# Substitutions in an antibody against a 2Fe-2S domain protein

The starting design is an antibody Fv modelled against a 2Fe-2S iron-sulfur cluster binding domain-containing protein from Heliobacteriaceae.

Target sequence: MIPVTFVTHDGEISVQAAEGTTLLEAGLKNGVDIEYSCKDGRCGVCQVTVLEGEENLSEPDIDEVDELFDRIDDGVRLACKAVILGPVKIRVR

Starting design: VH: EVQLVESGGGLVKPGGSLRLSCAASGFTLSDYNMHWVRQTPEKRLEWVATIFMRVNRTYFPDSVKGRFTISRDNAKNSLYLQMNSLRAEDTAVYYCARIGIYPTADGPIVKVVWGQGTTVTVSS VL: DIVMTQTPLSLSVTPGQPASISCKSSQRLLAYNGIYLLNWYLQKPGQSPQLLIYYASNRNSGVPDRFSGSGSGTDFTLKISRVEAEDVGVYYCMQRLQAPLTFGGGTKVEIK

In silico complex, binder last:
């Protein structure tokens, strides 16, 4: 199990997630209010910001890059695409 | 010290080619998206190319698509813009740039860097 | 493409007086994460562009507090509360929301 911290407007939510789950799965299972629609990276609704541990998420694929463009360089990821590989701290909006 | 230095500009006839170089120091170029932006004689700024840091992906506006290519050499920590089939409207000062703003727990950190530019003149 | 319309095209300002520059986008610049992806740059004579303001309202490190950015949606403003001689140059807004990255046409600020 991997520690994952979600920063929301109400405070931080710390959860334990199995390696290989997406940020969206981990958040929803633990009551974190992450917006989503398509769950496959095409709509861009599930945007989150990686505050710590970006190296501990799966690399973005072409679909994620096409949706986010340069914002990936600002640490923005799609929660439905980003796979947890190690400890990470995520800002949700 | 973080620095970007462009080179390779010059005078070329329409239909010709040029290759611009951008040497990065003080950071690892492959860790960031890198861009080429040009400034026309009328002082307009136009984005012309992006190379993405972690996937093999490049982006171009329609005005240069099919004529320009962007690449990097990670061993030399350098970025390149190959410009083919040049036209008079490609006359500009060409900048390479890093535009990122990085999140941290204590707020975002600005990592924006532009080079000094290299001048390309396309004239018969 | 997101069109960035910048006004005025030029300003001639008495030193110590305020200046205001408008930038309007053809669509909202709000990302789903709540951030406005609008930057302001200053290009001083003979120099490359330098970042003044990011995320519409945040001053970059080293930028004097006489510079302020504001706005939301499609309407953004850069204000200089007291223009100094070192503020001369061309000011540009830029959107980073989506490709193609697009810039305003520029505002030349001069001292009269």
């Amino acid at each position: 199990m991997i520690p994952v911290t979600f920063v929301t407007h109400d405070g931080e939510i710390s959860v334990q997630a199995a390696e290989g789950t997406t940020l969206l799965e981990a958040g929803l299972k633990n009551g974190v209010d992450i917006e989503y629609s398509c769950k496959d990276g095409r709509c861009g609704v599930c945007q989150v910001t990686v505050l710590e541990g970006e190296e501990n998420l799966s690399e973005p694929d072409i679909d994620e890059v096409d949706e986010l463009f340069d914002r990936i360089d600002d640490g923005v990821r799609l929660a439905c695409k980003a796979v947890i590989l190690g400890p990470v701290k995520i800002r949700v909006r | 010290e973080v620095q970007l230095v462009e080179s390779g500009g010059g005078l070329v006839k329409p239909g010709g080619s040029l290759r611009l170089s951008c040497a990065a120091s003080g950071f690892t170029l492959s860790d960031y998206n890198m861009h080429w932006v040009r400034q026309t004689p009328e002082k307009r700024l136009e984005w012309v190319a992006t190379i993405f840091m972690r996937v093999n992906r490049t982006y171009f506006p329609d005005s240069v698509k099919g004529r320009f290519t962007i690449s990097r050499d990670n061993a030399k920590n350098s970025l390149y813009l190959q410009m083919n089939s040049l036209r008079a409207e490609d006359t500009a000062v060409y900048y390479c740039a890093r535009i990122g703003i990085y999140p941290t727990a204590d707020g975002p950190i600005v990592k924006v860097v532009w080079g000094q530019g290299t001048t390309v003149t396309v004239s018969s | 493409d997101i069109v960035m319309t910048q006004t005025p095209l030029s300003l001639s300002v008495t030193p110590g007086q305020p200046a205001s520059i408008s930038c309007k986008s053809s669509q909202r610049l709000l990302a789903y994460n709540g951030i406005y992806l609008l930057n302001w740059y200053l290009q001083k004579p003979g120099q490359s562009p330098q970042l003044l303001i990011y995320y519409a309202s945040n001053r970059n490190s080293g930028v004097p507090d006489r510079f302020s950015g504001s706005g939301s949606g499609t309407d953004f403003t850069l204000k200089i509360s007291r223009v100094e001689a070192e503020d001369v140059g061309v000011y540009y807004c830029m959107q980073r929301l989506q490709a193609p990255l697009t810039f305003g046409g520029g505002t030349k600020v001069e001292i009269k």

Antibody residues carry H: or L: for the heavy or light chain, target residues have no prefix, and numbering is sequential along each chain. The antibody sits over an acidic, largely helical stretch from Ile62 to Asp74. CDR-H2 covers Val65, Asp66 and Phe69, CDR-H1 and CDR-L3 meet at Asp70, CDR-L1 touches Arg71, and CDR-H3 and CDR-L2 reach Asp74. However plausible, all structures and binding effects here are predictions, not measurements.

## Step 1

H:Gly100 grazes Asp73 and Asp74, while L:Asn33 brushes Gln47, Thr49, Val76 and Arg93. With tyrosine in place of each, would binding suffer?

Result: Yes, predicted binding suffers greatly. The variant cannot be placed reliably on the target. One or both rings may be too bulky.

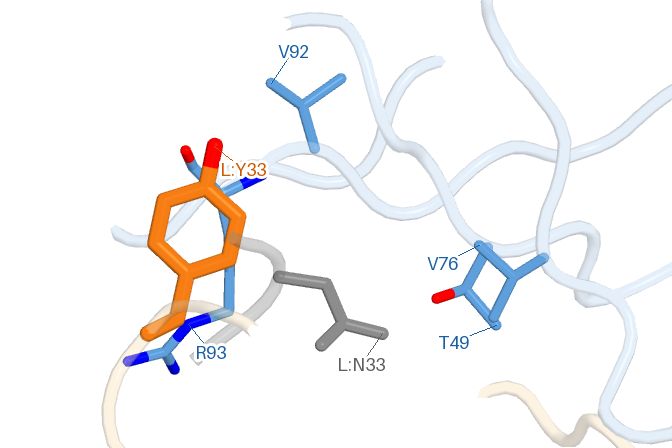
Tyrosine (orange) in place of L:Asn33 (gray), overlaid on the template's pose, with target residues Thr49, Val76, Val92 and Arg93 (blue). These views use one predicted model apiece and draw its polar contacts as dashes; a bond that most other predictions lack is treated as absent in the text.

## Step 2

H:Phe52 rests against Val65, and H:Tyr59 hydrogen-bonds to Asp66 and touches Phe69. Would you expect valine in place of H:Phe52 and proline in place of H:Tyr59 to destabilise the complex?

Result: Yes, severe destabilisation is predicted, with no dependable binding geometry. Proline cannot supply tyrosine's hydrogen bond and may distort the backbone, though valine could contribute too.

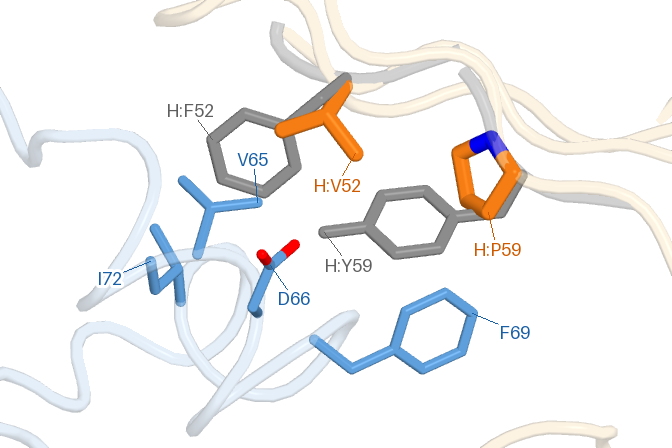
H:Val52 and H:Pro59, overlaid on the template's pose, with Val65, Asp66 and Phe69.

## Step 3

H:Arg57 touches Ile62 and forms a salt bridge with Asp66, while L:Leu101 lies against Phe69. How should tyrosine in place of H:Arg57, with alanine in place of L:Leu101, rank against the template, the best design so far?

Result: Far below it in predicted binding. The new contacts are uncertain. Alanine may leave Phe69 poorly covered, or tyrosine may fit badly.

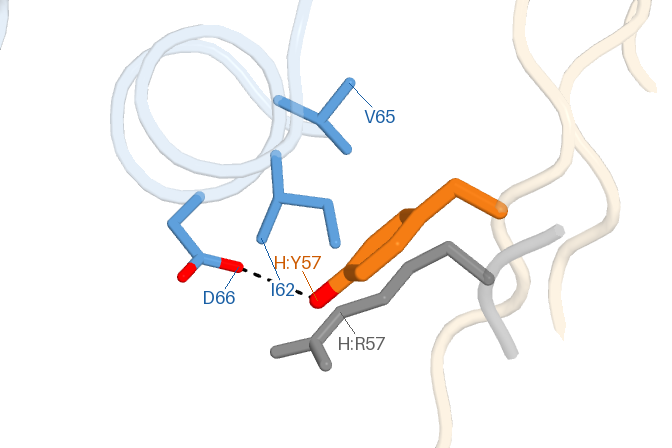
Tyrosine in place of H:Arg57, with Ile62, Val65 and Asp66.

## Step 4

L:Tyr55 hydrogen-bonds to Asp74. Is there any binding penalty from phenylalanine in its place?

Result: Yes, a penalty is predicted, and no reliable arrangement emerges. Only the hydroxyl is removed, which suggests that a polar tip suits this spot beside Asp74.

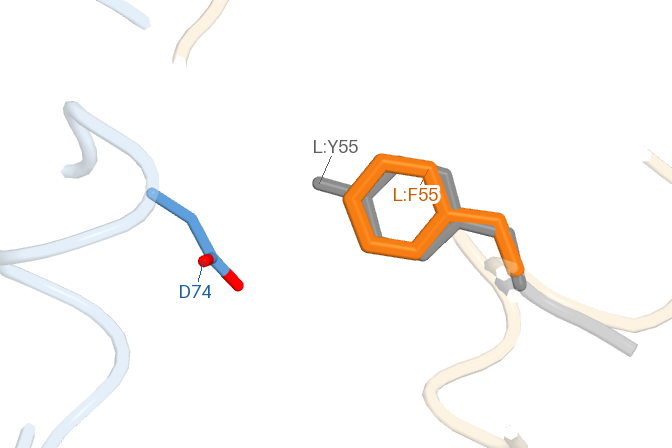
Phenylalanine in place of L:Tyr55, with Asp74.

## Step 5

H:Arg54 forms salt bridges with Glu54 and Glu59 and touches Pro60, while H:Gly100 skims Asp73 and Asp74. What's the verdict on glutamate in place of H:Arg54 and tyrosine in place of H:Gly100?

Result: Very unfavourable, with much weaker predicted binding and no trustworthy placement. The target's glutamates probably repel the new one, but the tyrosine, shared with step 1, may also be responsible.

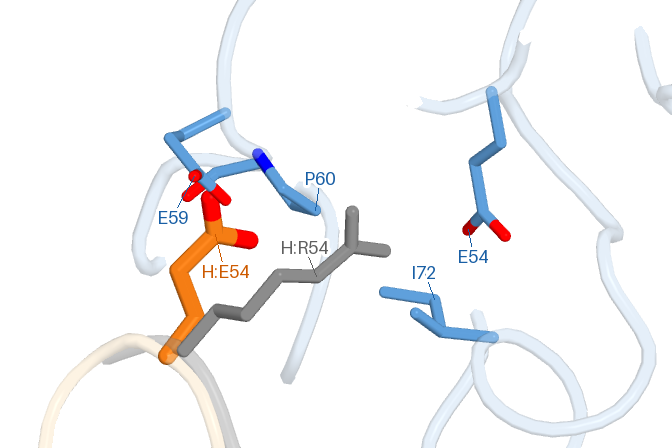
Glutamate in place of H:Arg54, overlaid on the template's pose, with Glu54, Glu59 and Pro60.

## Step 6

H:Tyr102 makes only glancing contact with Asp73. If lysine took its place, would binding suffer?

Result: No, predicted binding improves greatly, and this variant becomes the template. Lysine forms a salt bridge with Asp73 and hydrogen-bonds to its backbone, while the backbone of H:Asn33 also bonds to Asp73. A flexible, positive side chain apparently suits this acidic patch.

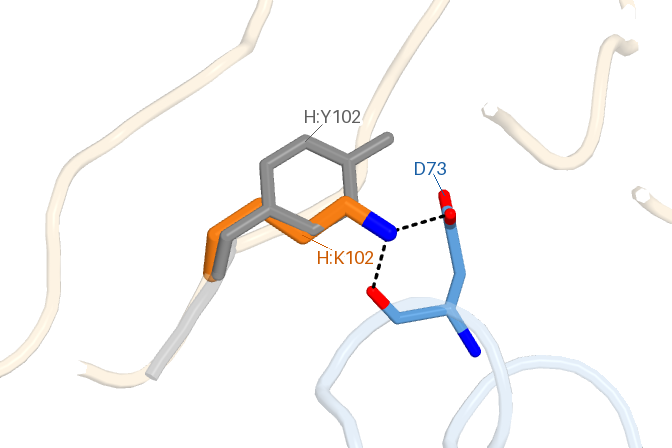
Lysine in place of H:Tyr102, with Asp73.

## Step 7

L:Leu37 leans on Arg71, and L:Arg96 forms salt bridges with Asp70 and Asp74. Would you expect lysine in place of L:Leu37 and glutamate in place of L:Arg96 to destabilise the complex?

Result: Yes, the modelled complex is far less stable, and its geometry is unresolved. Both substitutions could bring like charges together: lysine near Arg71, and glutamate near the aspartates.

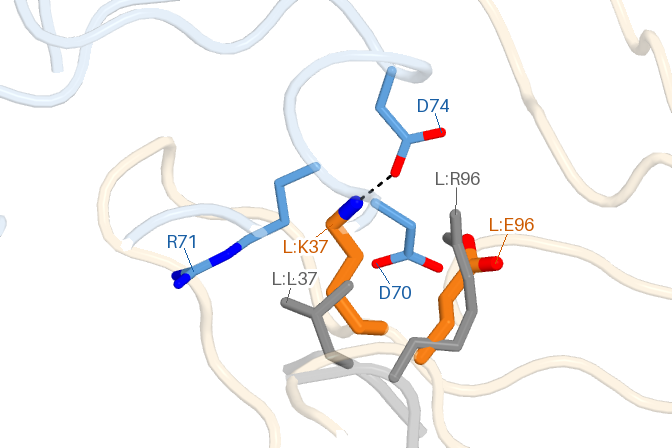
L:Lys37 and L:Glu96, with Asp70, Arg71 and Asp74.

## Step 8

L:Arg96 pairs with Asp70 and Asp74. Where should histidine in its place, with nothing else altered, rank against the template?

Result: Far below it in predicted binding. Histidine scarcely reaches Arg71 and Asp74, and L:Tyr55 loses its bond to Asp74. New hydrogen bonds from L:Tyr32 to Thr49 do not compensate. This position probably needs arginine's length and charge.

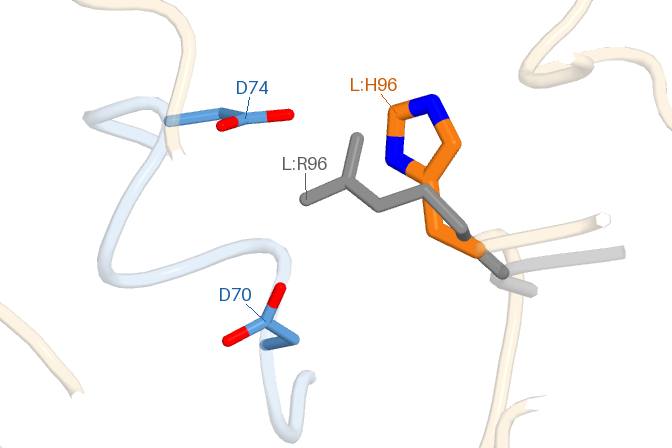
Histidine in place of L:Arg96, with Asp70 and Asp74.

## Step 9

H:Pro103 sits against Thr49, Asp74 and Gly75, and L:Leu37 against Arg71. Is there any penalty from glutamate in place of H:Pro103 and tyrosine in place of L:Leu37?

Result: None; a gain is predicted, and both join the template. Glutamate keeps the Thr49 contact, forms a salt bridge with Arg91 and bonds to Asp74 backbone to backbone. Tyrosine still covers Arg71, while H:Lys102 loses its bonds to Asp73. The new charge pair plausibly helps, but neither substitution is tested alone.

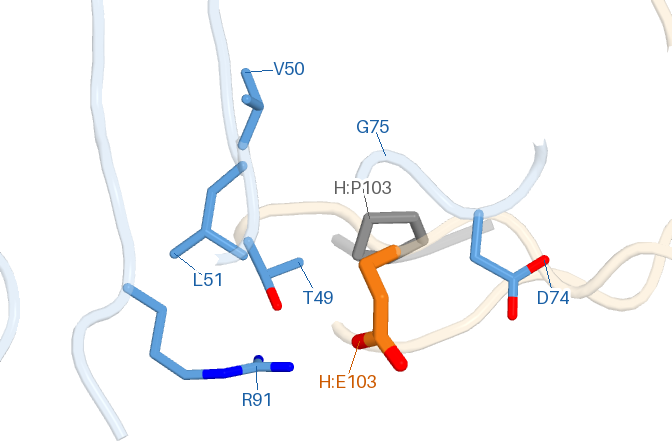
Glutamate in place of H:Pro103, with Thr49, Asp74, Gly75 and Arg91.

## Step 10

H:Gly100 lightly touches Asp73 and Asp74, as L:Asn33 does Gln47, Thr49, Val76 and Arg93. What's the verdict on lysine in place of H:Gly100 and leucine in place of L:Asn33?

Result: Unfavourable, with weaker predicted binding. Lysine forms a salt bridge with Asp73, and leucine settles against Gln47, Val48, Thr49 and Val76. However, H:Tyr32 loses its contact with Asp73, H:Met53 its contact with Ile72, and L:Tyr55 its bond to Asp74. Accommodating the new side chains may shift the surrounding interface.

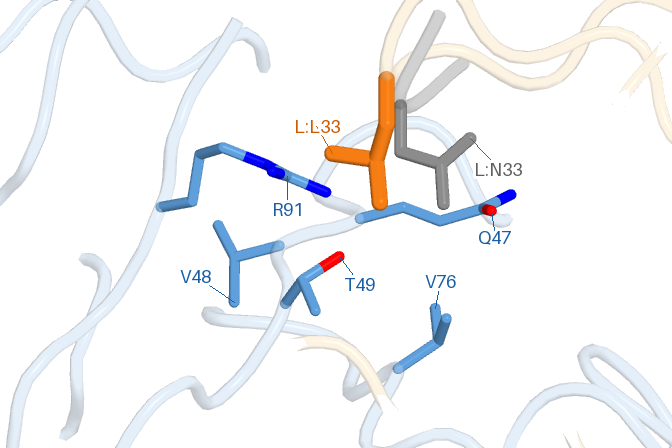
Leucine in place of L:Asn33, with Gln47, Val48, Thr49 and Val76.

## Step 11

H:His35 hydrogen-bonds to Asp70, and L:Leu101 touches Phe69. With phenylalanine in place of H:His35 and isoleucine in place of L:Leu101, would binding suffer?

Result: No, it is predicted to hold steady, and the template stays. Both new side chains contact Phe69, and phenylalanine also meets Asp70. Added packing may offset Asp70's lost hydrogen bonds to H:His35 and H:Asn33.

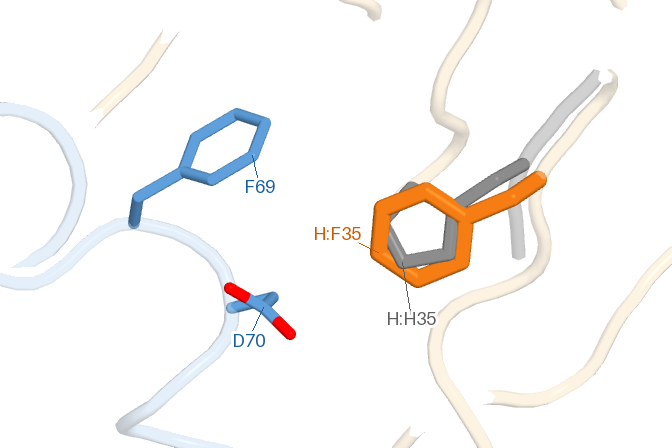
Phenylalanine in place of H:His35, with Phe69 and Asp70.

## Step 12

L:Tyr37 and L:Leu97 both rest on Arg71, which also hydrogen-bonds to the leucine's backbone. Would you expect glutamate in place of L:Tyr37 and aspartate in place of L:Leu97 to destabilise the complex?

Result: Yes, a less stable complex is predicted. Glutamate still touches Arg71 but lies near Asp74, while aspartate loses the backbone bond and nearly all contact. Arg71's acidic surroundings may make it easier to cover with neutral side chains than to pair with acids.

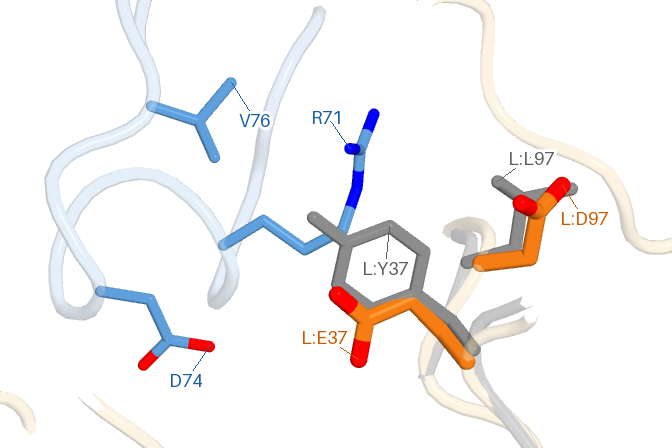
L:Glu37 and L:Asp97, with Arg71, Asp74 and Val76.

## Step 13

H:Phe52 now contacts Val65 and Phe69, and L:Gly34 just reaches Arg93. How should leucine in place of H:Phe52, with tyrosine in place of L:Gly34, rank?

Result: Level with the template in predicted binding, so neither is kept. Leucine retains only Val65, while tyrosine lies against Arg93 and hydrogen-bonds to Glu35. The effects may cancel, or both may be small.

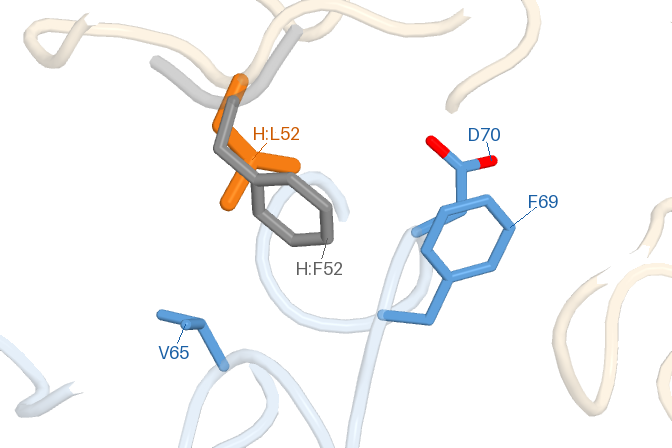
Leucine in place of H:Phe52, with Val65, Phe69 and Asp70.

## Step 14

H:Arg57 touches Val65 and forms a salt bridge with Asp66. Is there any penalty from glutamate in its place?

Result: None is predicted, and no bonus either, so the template stands. Glutamate makes no lasting target contact, and L:Tyr55 loses its bond to Asp74. The contacts do not explain this tolerance, though a salt bridge open to water can contribute little.

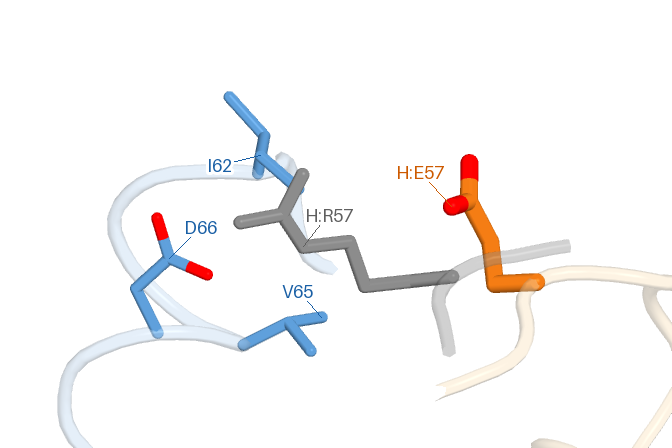
Glutamate in place of H:Arg57, with Ile62, Val65 and Asp66.

## Step 15

H:Phe52 lies against Val65 and Phe69, and H:Met53 against Ile72. What's the verdict on alanine in place of H:Phe52 and serine in place of H:Met53?

Result: Favourable: predicted binding improves, and both enter the template. Alanine only brushes Val65, while serine hydrogen-bonds to Asp73. H:Arg54 regains a salt bridge with Glu54 and contact with Pro60, although it nears the like-charged Arg77. Together, the smaller side chains may let CDR-H2 settle more comfortably.

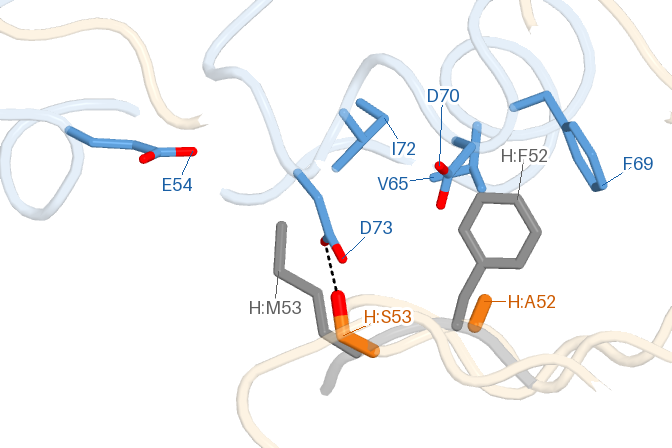
H:Ala52 and H:Ser53, with Glu54, Val65, Phe69, Ile72 and Asp73.

## Step 16

H:Tyr32 rests on Asp73, and H:Val55 on Asp61, Ile62 and Val65. With serine in place of H:Tyr32 and isoleucine in place of H:Val55, would binding suffer?

Result: No, it is expected to stay about the same, and neither is kept. Serine hardly reaches Asp73, isoleucine retains Ile62 and Val65, and H:Arg57 picks up Ile62. The lost packing seems minor or compensated.

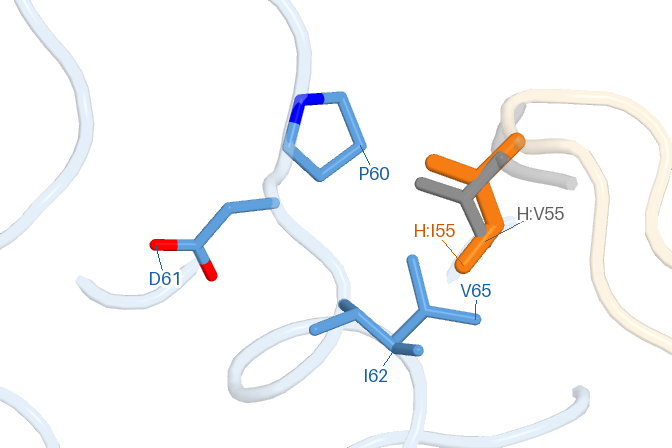
Isoleucine in place of H:Val55, with Pro60, Asp61, Ile62 and Val65.

## What does this target want from a binder?

The best design carries H:Ala52, H:Ser53, H:Lys102, H:Glu103 and L:Tyr37. Its interface is confidently modelled, and its predicted binding is far better than the starting design's.

Final design: VH: EVQLVESGGGLVKPGGSLRLSCAASGFTLSDYNMHWVRQTPEKRLEWVATIASRVNRTYFPDSVKGRFTISRDNAKNSLYLQMNSLRAEDTAVYYCARIGIKETADGPIVKVVWGQGTTVTVSS VL: DIVMTQTPLSLSVTPGQPASISCKSSQRLLAYNGIYYLNWYLQKPGQSPQLLIYYASNRNSGVPDRFSGSGSGTDFTLKISRVEAEDVGVYYCMQRLQAPLTFGGGTKVEIK

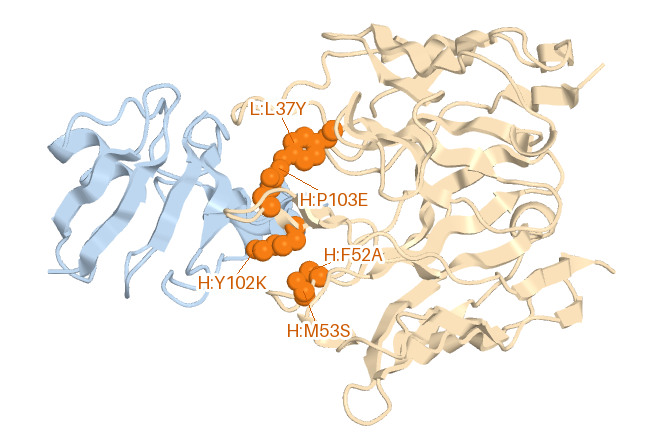
The final complex, with the target pale blue, the antibody pale orange and side chains that differ from the start as orange spheres.

The predictions favour long, positive side chains facing the target's acids. The clearest cases are L:Arg96 at Asp70 and Asp74, and H:Lys102, which pairs first with Asp73 and finally with Glu54. H:Arg54, at Glu54 and Glu59, probably belongs with them, whereas H:Arg57 tolerates charge reversal. The hydroxyl of L:Tyr55 is also favoured beside Asp74.

Less certainly, since they rest on paired substitutions, the predictions favour H:Glu103 facing Arg91, small side chains at H:52 and H:53, and neutral bulk from L:Tyr37 and L:Leu97 over Arg71. They also support keeping Phe69 covered by H:Tyr59 and by leucine or isoleucine at L:101.

They argue against acids beside the target's Glu54, Glu59, Asp70 or Asp74 side chains, proline at H:59, and large replacements for H:Gly100. Extra contacts alone do not ensure better predicted binding, since the rest of the interface can shift around them.